Designing a minibinder against a SixA phosphatase

A histidine with arginines close by distinguishes the site on our target, a SixA phosphatase family protein from Luteimonas. The binder is a helical miniprotein of 90 residues. Every structure here is a prediction, and every statement about binding is inferred from those predictions without measurement.

Target sequence: MTFIVVRHAEKAADDPRDPTLNDAGQARAQRLVALLRDEALVAIYATQYRRTRQTATPLATARRLAVTGYDAARSADDFAAALREAHRSGTVLVVGHSNTVPGIVAALCGCTTEAMPESEYDRISRVRIGNDGRRTLHIERGAP

Starting binder: MSRVERAVAALTSDDLEVLFDLFERAGRSGARARREILRIIVRQARDSIRQRYPGASNRDFKRFIRLVFAERFPGDRLGRRFFAEILRLA

Predicted starting complex, target first:
């Protein structure tokens, strides 16, 4: 079982409360399609905000998957438990926010994670849960 | 700058946008739902300072809340409305 957790891509300055992706963010969302090409993707989650949904949309379209909503304010522990209950195999993509991604990853891996600064859009957190229940975290950076 | 002040300065636009949404949801809510939303705000604030200042005391946490309201929410009507209850729940 693999969970891939990312922050939404780069945002525009079009709306102070619910911005859309800017050009760089749209390009990053497209690169996610190629980056996750070989993943056995079974579900995609995004919050109610346009920036997370737009980050997920190119991959969701390419893989013919719905984007499942979750409340950005939901407790990381509650959401991680729900994800593990709903998914026993395959790969799940979770698109979140800089203030929620570290907590979701920590709850999934049972480990500590670093805070995510405002400028960081390229962290890809991969949590693998083996059949024996062993959990590992691998963090990589998506190239521009 | 103190560690608490650095933690306040490190809040991202994601932190603030979600917090604004929670204030608006609390303002639209009856008493039970409002209290639950204010508890969510307190939990998120505690998670935020823990990520940036793991050894923070409860005094540090209450100071963090005060500074966030003073620096990021000066004059915010919903922030002022709920500030005392947020500190009490902290």
């Amino acid at each position: 079982m693999t969970f891939i957790v990312v922050r939404h891509a780069e945002k525009a300055a079009d709306d102070p409360r619910d911005p859309t992706l800017n050009d760089a963010g749209q390009a990053r969302a497209q690169r996610l399609v190629a980056l996750l090409r070989d993943e056995a993707l079974v579900a995609i989650y995004a919050t109610q905000y346009r920036r997370t949904r737009q980050t997920a949309t190119p991959l969701a379209t390419a893989r013919r998957l719905a984007v499942t909503g979750y409340d950005a304010a939901r407790s990381a522990d509650d959401f991680a438990a729900a994800l593990r209950e709903a998914h026993r195999s395959g790969t799940v993509l979770v698109v979140g926010h800089s203030n929620t991604v570290p907590g979701i990853v920590a709850a999934l891996c049972g480990c500590t994670t670093e805070a995510m600064p405002e400028s960081e859009y390229d962290r890809i957190s991969r949590v693998r849960i083996g059949n024996d229940g062993r959990r590992t975290l691998h963090i990589e950076r998506g190239a521009p | 700058m103190s560690r608490v002040e650095r933690a306040v300065a490190a809040l991202t636009s994601d932190d603030l946008e979600v917090l604004f949404d929670l204030f608006e949801r609390a303002g639209r809510s009856g008493a039970r739902a409002r209290r639950e939303i204010l508890r969510i705000i307190v939990r998120q604030a505690r998670d935020s300072i823990r990520q940036r200042y793991p050894g923070a005391s409860n005094r540090d946490f209450k100071r963090f809340i005060r500074l966030v309201f003073a620096e990021r929410f000066p004059g915010d009507r919903l922030g002022r409305r709920f500030f005392a209850e947020i500190l009490r729940l902290a």

That histidine is the target's His8, in a site built largely from loops. The binder meets it through its second helix, with further contacts from the third. Every edit is to the binder, and each variant is compared with the baseline, the best design up to that point.

1. T12N and E17Q are made together. The binder's loop residue Thr12 hydrogen-bonds to target Ser98 and rests against Glu118, while Glu17, in the second helix, forms salt bridges with target Lys11 and Arg51. If both edits are made, the binder is predicted to bind worse. The variant cannot be placed reliably on the target. Losing the glutamate's charge is a plausible cause, but the two effects cannot be separated.

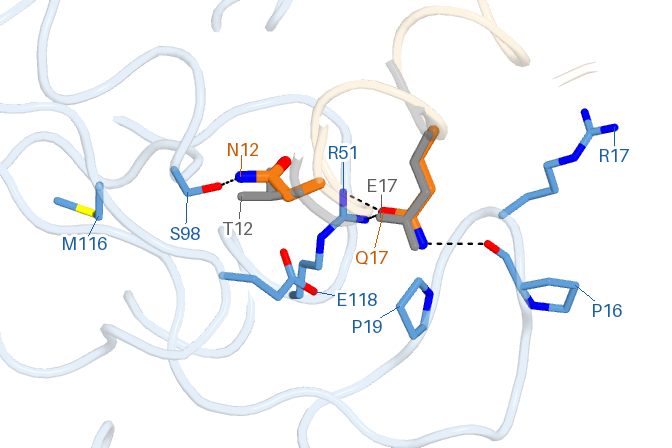
T12N and E17Q near target Arg51, Ser98 and Glu118, with old side chains in gray, new ones in orange and target residues in blue. Here and below, any dashes link polar atoms that lie close in one sampled model; the description keeps to bonds found in a majority of the models.

2. E17K alone replaces the glutamate that pairs with target Lys11 and Arg51. The predicted outcome, relative to the baseline, is a loss. No dependable binding arrangement emerges, probably because lysine brings a positive charge to partners that are themselves positive.

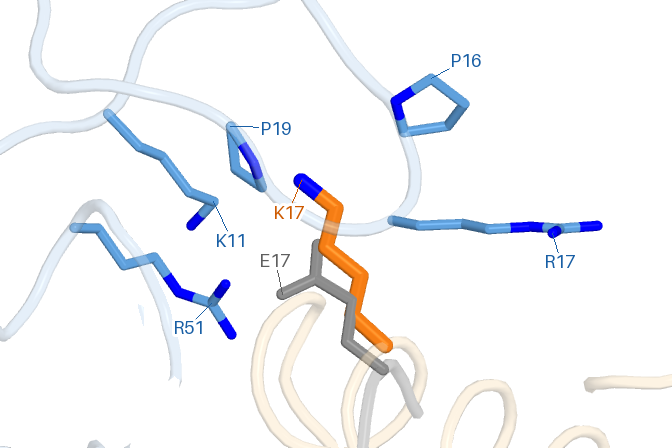
E17K beside target Lys11, Arg17 and Arg51.

3. F20A removes a ring from the second helix that lies against target Arg17. When it is introduced, modelled binding improves. Ala20 hydrogen-bonds to Arg17 through its backbone. The ring may have been an awkward neighbor for that loop, though the contacts do not settle the reason. F20A joins the baseline.

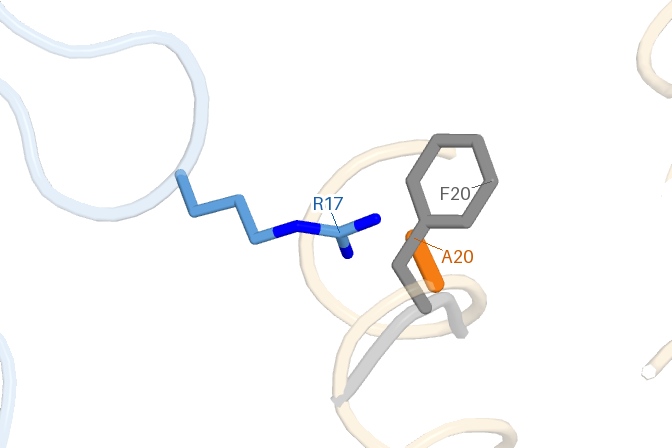
F20A next to target Arg17.

4. R59A shortens an arginine in the fourth helix that has no lasting contact with the target. On this prediction, the edit makes binding about the same. Alanine stays clear of the target too, so the interface presumably has little to notice. The baseline keeps Arg59.

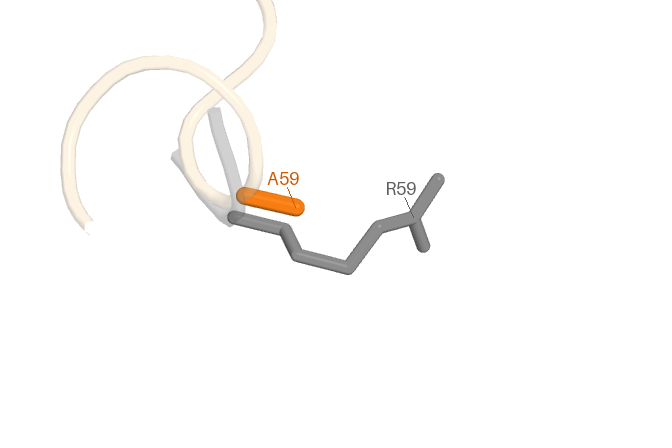
R59A, with no target residue near enough to draw.

5. D14E lengthens an acidic side chain in the second helix. Asp14 forms salt bridges with target Arg7 and Arg51, hydrogen-bonds to His8 and Ser98, and lies against His97. The prediction places this variant far below the baseline, and its position on the target becomes uncertain. Since the charge is unchanged, the likely problem is geometry: an extra methylene would push the carboxylate out of register with its partners.

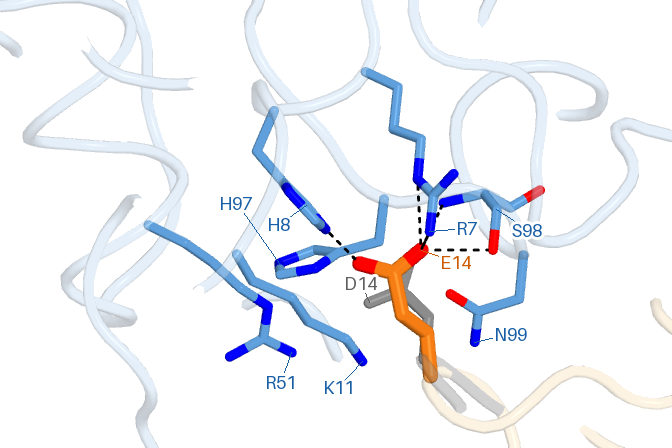
D14E among target Arg7, His8, Arg51, His97 and Ser98.

6. R32A changes a third-helix arginine that does not consistently reach the target. If the binder takes on this edit, its predicted engagement is essentially preserved. Ala32 also finds no partner, suggesting that the position lies outside the interface. The edit is not kept.

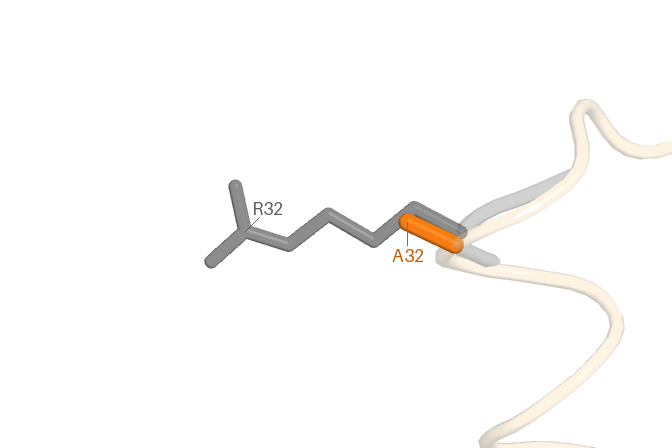
R32A, with no target residue within drawing range.

7. R25L puts leucine in place of the second-helix arginine that forms a salt bridge with target Asp71. With this edit, the binder is expected to bind far worse. The model no longer settles on a complex. Leucine is shorter and uncharged, so it would leave the aspartate without its counter-charge.

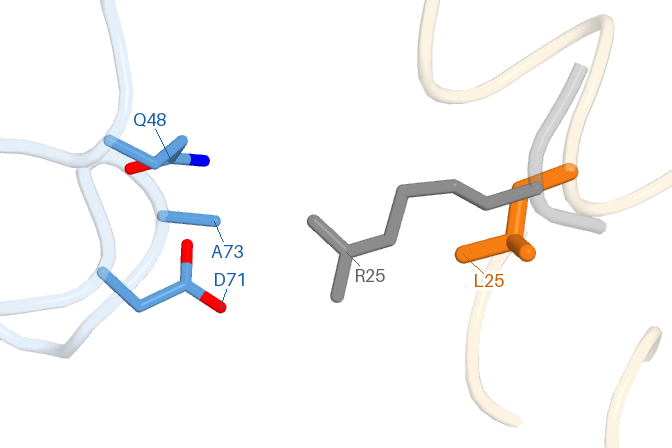
R25L near target Gln48, Asp71 and Ala73.

8. L22Y and R25F place aromatic rings on neighboring turns of the second helix. Leu22 sits against target Ala73, and Arg25 pairs with Asp71. The computed outcome is a large loss, with no trustworthy placement of the binder. Phenylalanine cannot supply the salt bridge any more than leucine can. That may be explanation enough, which leaves the effect of Tyr22 unknown.

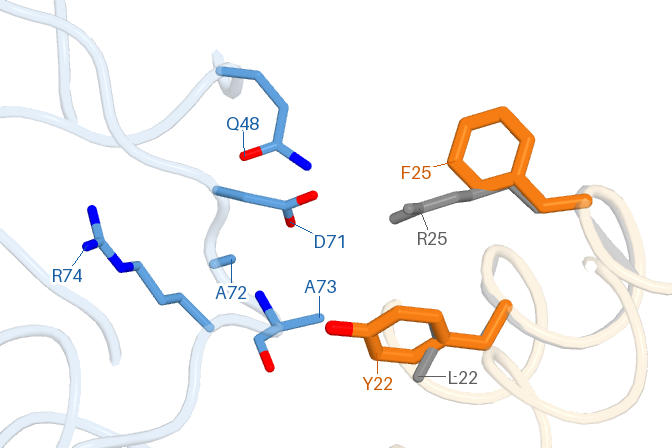
L22Y and R25F, laid onto the earlier design's pose, near target Asp71, Ala72 and Ala73.

9. V18I adds a methyl group to a second-helix valine that only grazes target Tyr49 and Asn99. When it is introduced, predicted binding improves greatly. Ile18 nestles against target Tyr49 and His97. Nearby, the binder's Asp14 gains a hydrogen bond to His97, and its Asp21 now lies against Tyr49. The larger side chain probably fills a gap beside these rings and steadies the polar contacts around it. V18I is carried forward.

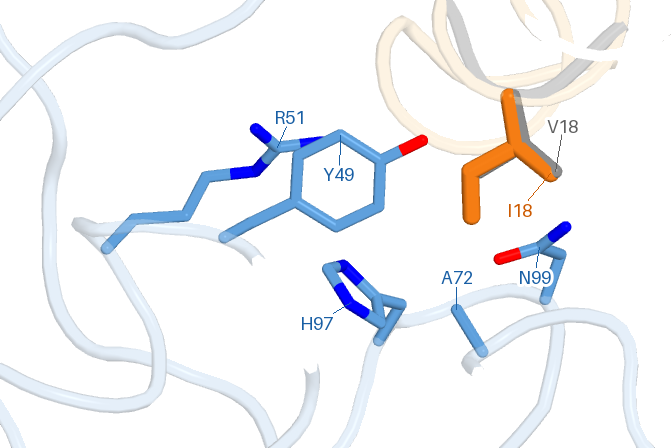
V18I beside target Tyr49, His97 and Asn99.

10. I18V and L22I alter the isoleucine against target Tyr49 and His97 and the leucine against Ala73. On this prediction, the pair makes binding far weaker, and no clear complex is obtained. Returning to valine presumably gives up the close fit just gained. Yet the previous baseline docked with Val18 and differs from this variant only at position 22, so isoleucine's branching near the backbone probably fits poorly there.

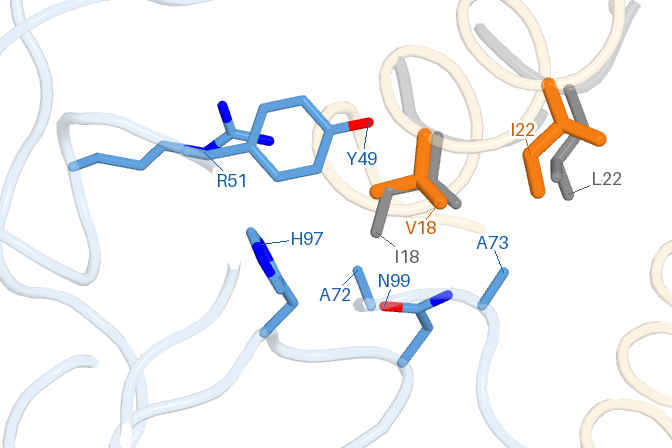
I18V and L22I near target Tyr49, Ala73 and His97.

11. A20R puts a long, positive side chain where alanine touches target Arg17. The prediction places it about level with the baseline. Arg20 makes no persistent contact and may simply turn toward solvent. Its tolerance suggests that the earlier gain came from removing phenylalanine rather than from a need for a small residue. Ala20 stays.

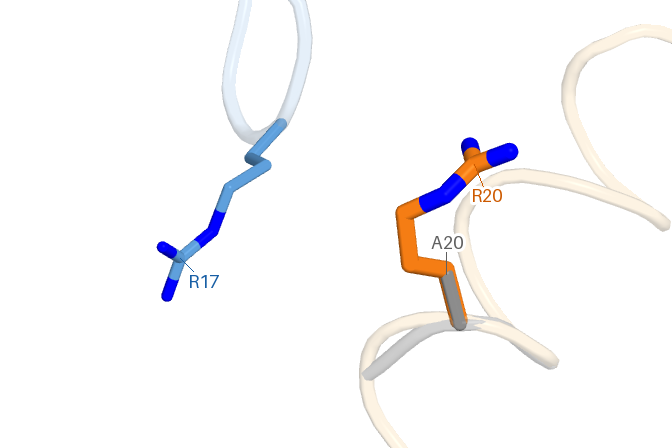
A20R next to target Arg17.

12. D14H and R25W replace the aspartate held by target Arg7 and Arg51 and the arginine paired with Asp71. If the binder takes on both, its engagement is predicted to be severely impaired. The variant has no well-defined position on the target. Each edit removes a charge that the target complements, so either could be responsible.

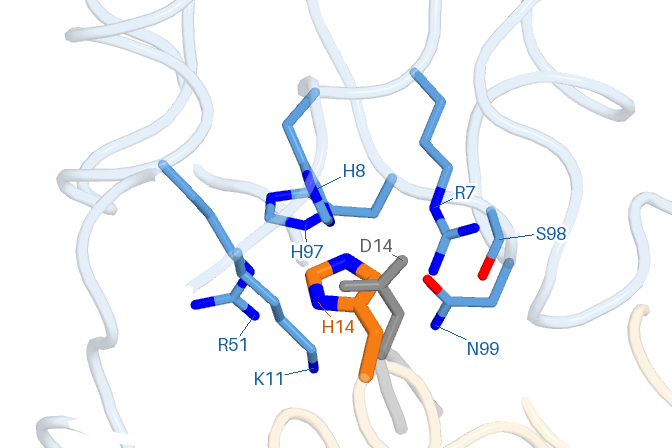
D14H, from the variant laid onto the earlier design's pose, among target Arg7, His8, Arg51 and His97.

13. S13F changes the serine at the start of the second helix, which hydrogen-bonds to target Lys11 and Glu118 and also engages Glu118 through its backbone. With this edit, the binder is predicted to bind far worse. No convincing docking remains. Phenylalanine has no hydroxyl to offer, and its ring probably crowds this polar corner.

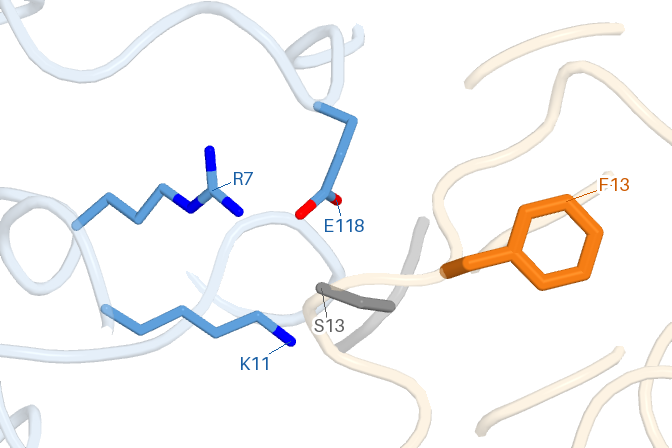
S13F near target Arg7, Lys11 and Glu118.

14. E17R returns to the glutamate that bridges target Lys11 and Arg51. The computed outcome is a large loss, and the binder's placement is again unresolved. Arginine, like lysine, would turn attraction into repulsion. All the replacements tried here are consistent with a need for negative charge.

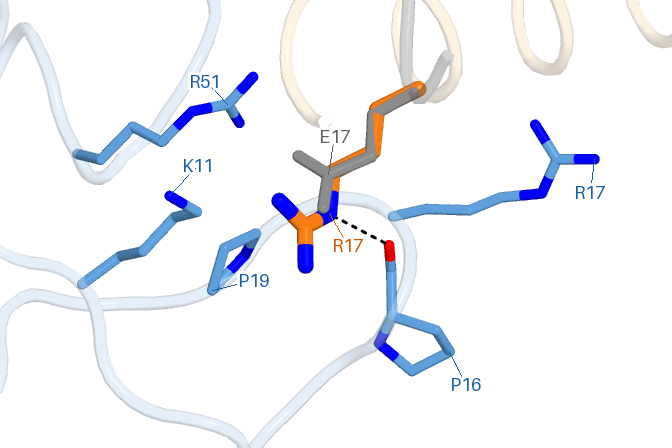
E17R beside target Lys11, Arg17 and Arg51.

15. N58R adds a positive charge to the fourth helix, where Asn58 has no regular partner on the target. When it is introduced, modelled binding holds roughly steady. Arg58 finds no partner either, probably because this part of the helix is too distant. The baseline is unchanged.

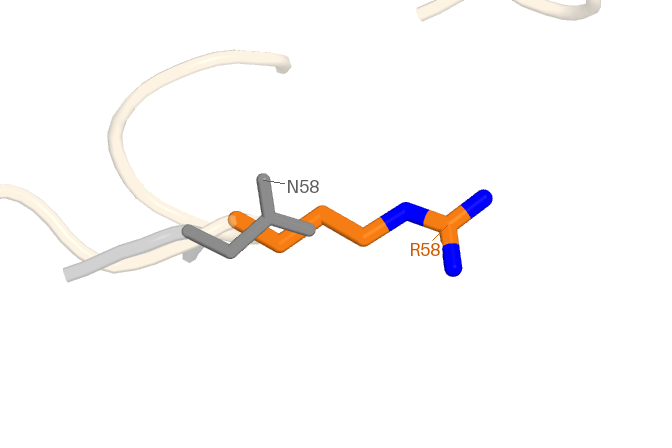
N58R, with no target residue close enough to show.

16. Q44M and I49L both fall in the third helix. Gln44 brushes target Ala72 and Ala73, while Ile49 has no sustained target contact. On this prediction, the pair makes binding stronger. Met44 rests against Ala73, Leu49 remains off the interface, and the binder's Gln51 gains a hydrogen bond to the backbone of target Asn99. Methionine may suit the nonpolar alanine, and leucine may adjust the binder's own packing, but neither can be credited separately. Both enter the baseline.

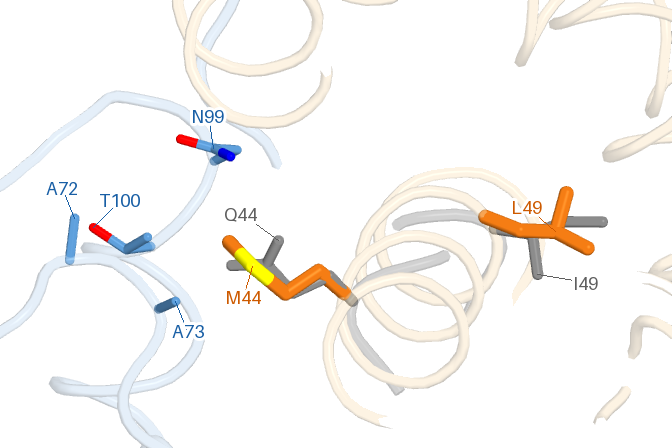
Q44M and I49L with target Ala72, Ala73, Asn99 and Thr100.

17. D14Q and I40L change the aspartate bound to target Arg7, Arg51 and the nearby histidines, and a third-helix isoleucine that just skims Ala73. The prediction puts this variant far below the baseline, without a reliable complex. Glutamine is both neutral and longer than aspartate, making it the likelier cause, although Leu40 is not tested alone.

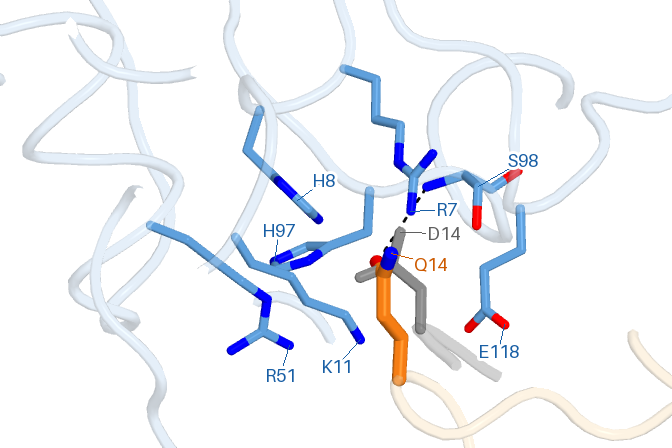
D14Q among target Arg7, His8, Arg51, His97 and Ser98.

18. D14H is now made by itself, replacing the aspartate's contacts with target Arg7, His8, Arg51, His97 and Ser98. If the binder takes it on, its engagement is expected to be greatly impaired. The model cannot seat the variant with any certainty, so this edit needs no help from R25W to disrupt the prediction. An imidazole probably matches neither the charge nor the compact shape this pocket accepts.

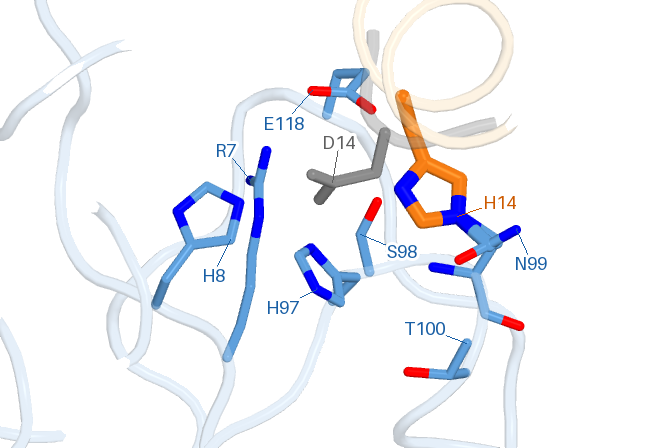
D14H near target Arg7, His8, His97 and Ser98.

19. I40T puts a smaller, polar residue where Ile40 lightly touches target Ala73. With this edit, the binder is predicted to bind about equally well. Thr40 keeps the same glancing contact, while the binder's Gln51 loses its contact with target Ala115. Position 40 seems peripheral, and the baseline keeps isoleucine.

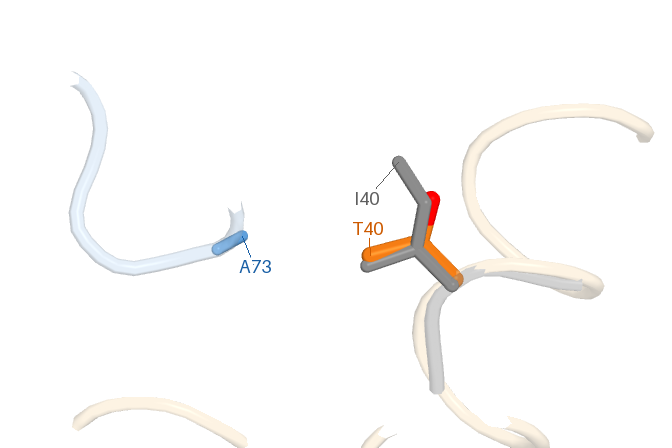
I40T next to target Ala73.

The best design overall carries V18I, F20A, Q44M and I49L. It is predicted to bind far better than the starting binder, and its interface is modelled with confidence.

Final binder: MSRVERAVAALTSDDLEILADLFERAGRSGARARREILRIIVRMARDSLRQRYPGASNRDFKRFIRLVFAERFPGDRLGRRFFAEILRLA

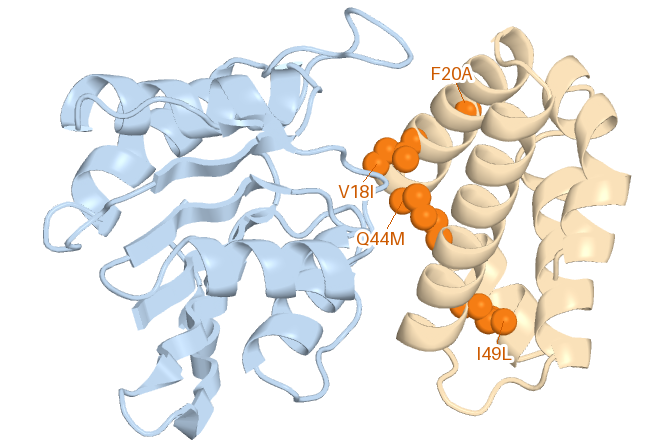
The final complex, with the target in pale blue, the binder in pale orange and side chains that differ from the start as orange spheres.

The predictions favor a binder that answers the target's charges precisely. Position 14 needs aspartate, which sits among target Arg7, His8, Arg51, His97 and Ser98, perhaps much as a phosphate would; even glutamate is a poor substitute. Position 17 favors an acid facing Lys11 and Arg51, and position 25 an arginine facing Asp71. Serine at 13 provides a small hydrogen-bonding group for Lys11 and Glu118.

Around this polar core, the predictions favor closely fitted nonpolar side chains: isoleucine at 18 against target Tyr49 and His97, and leucine at 22 against Ala73. Methionine at 44 also meets Ala73, though its benefit is seen only together with Leu49. In the final model, the binder's Asp21 bonds to Tyr49, Glu24 to Arg17, and Arg43 and Gln51 to the target backbone, but no variant tests these residues.

The changes to avoid are positive charge at 17, replacement of Asp14, hydrophobic substitutes for Arg25, phenylalanine at 13 or 20, and probably isoleucine at 22. The isolated edits at 32, 40, 58 and 59 make little predicted difference, so those positions appear to leave the most freedom.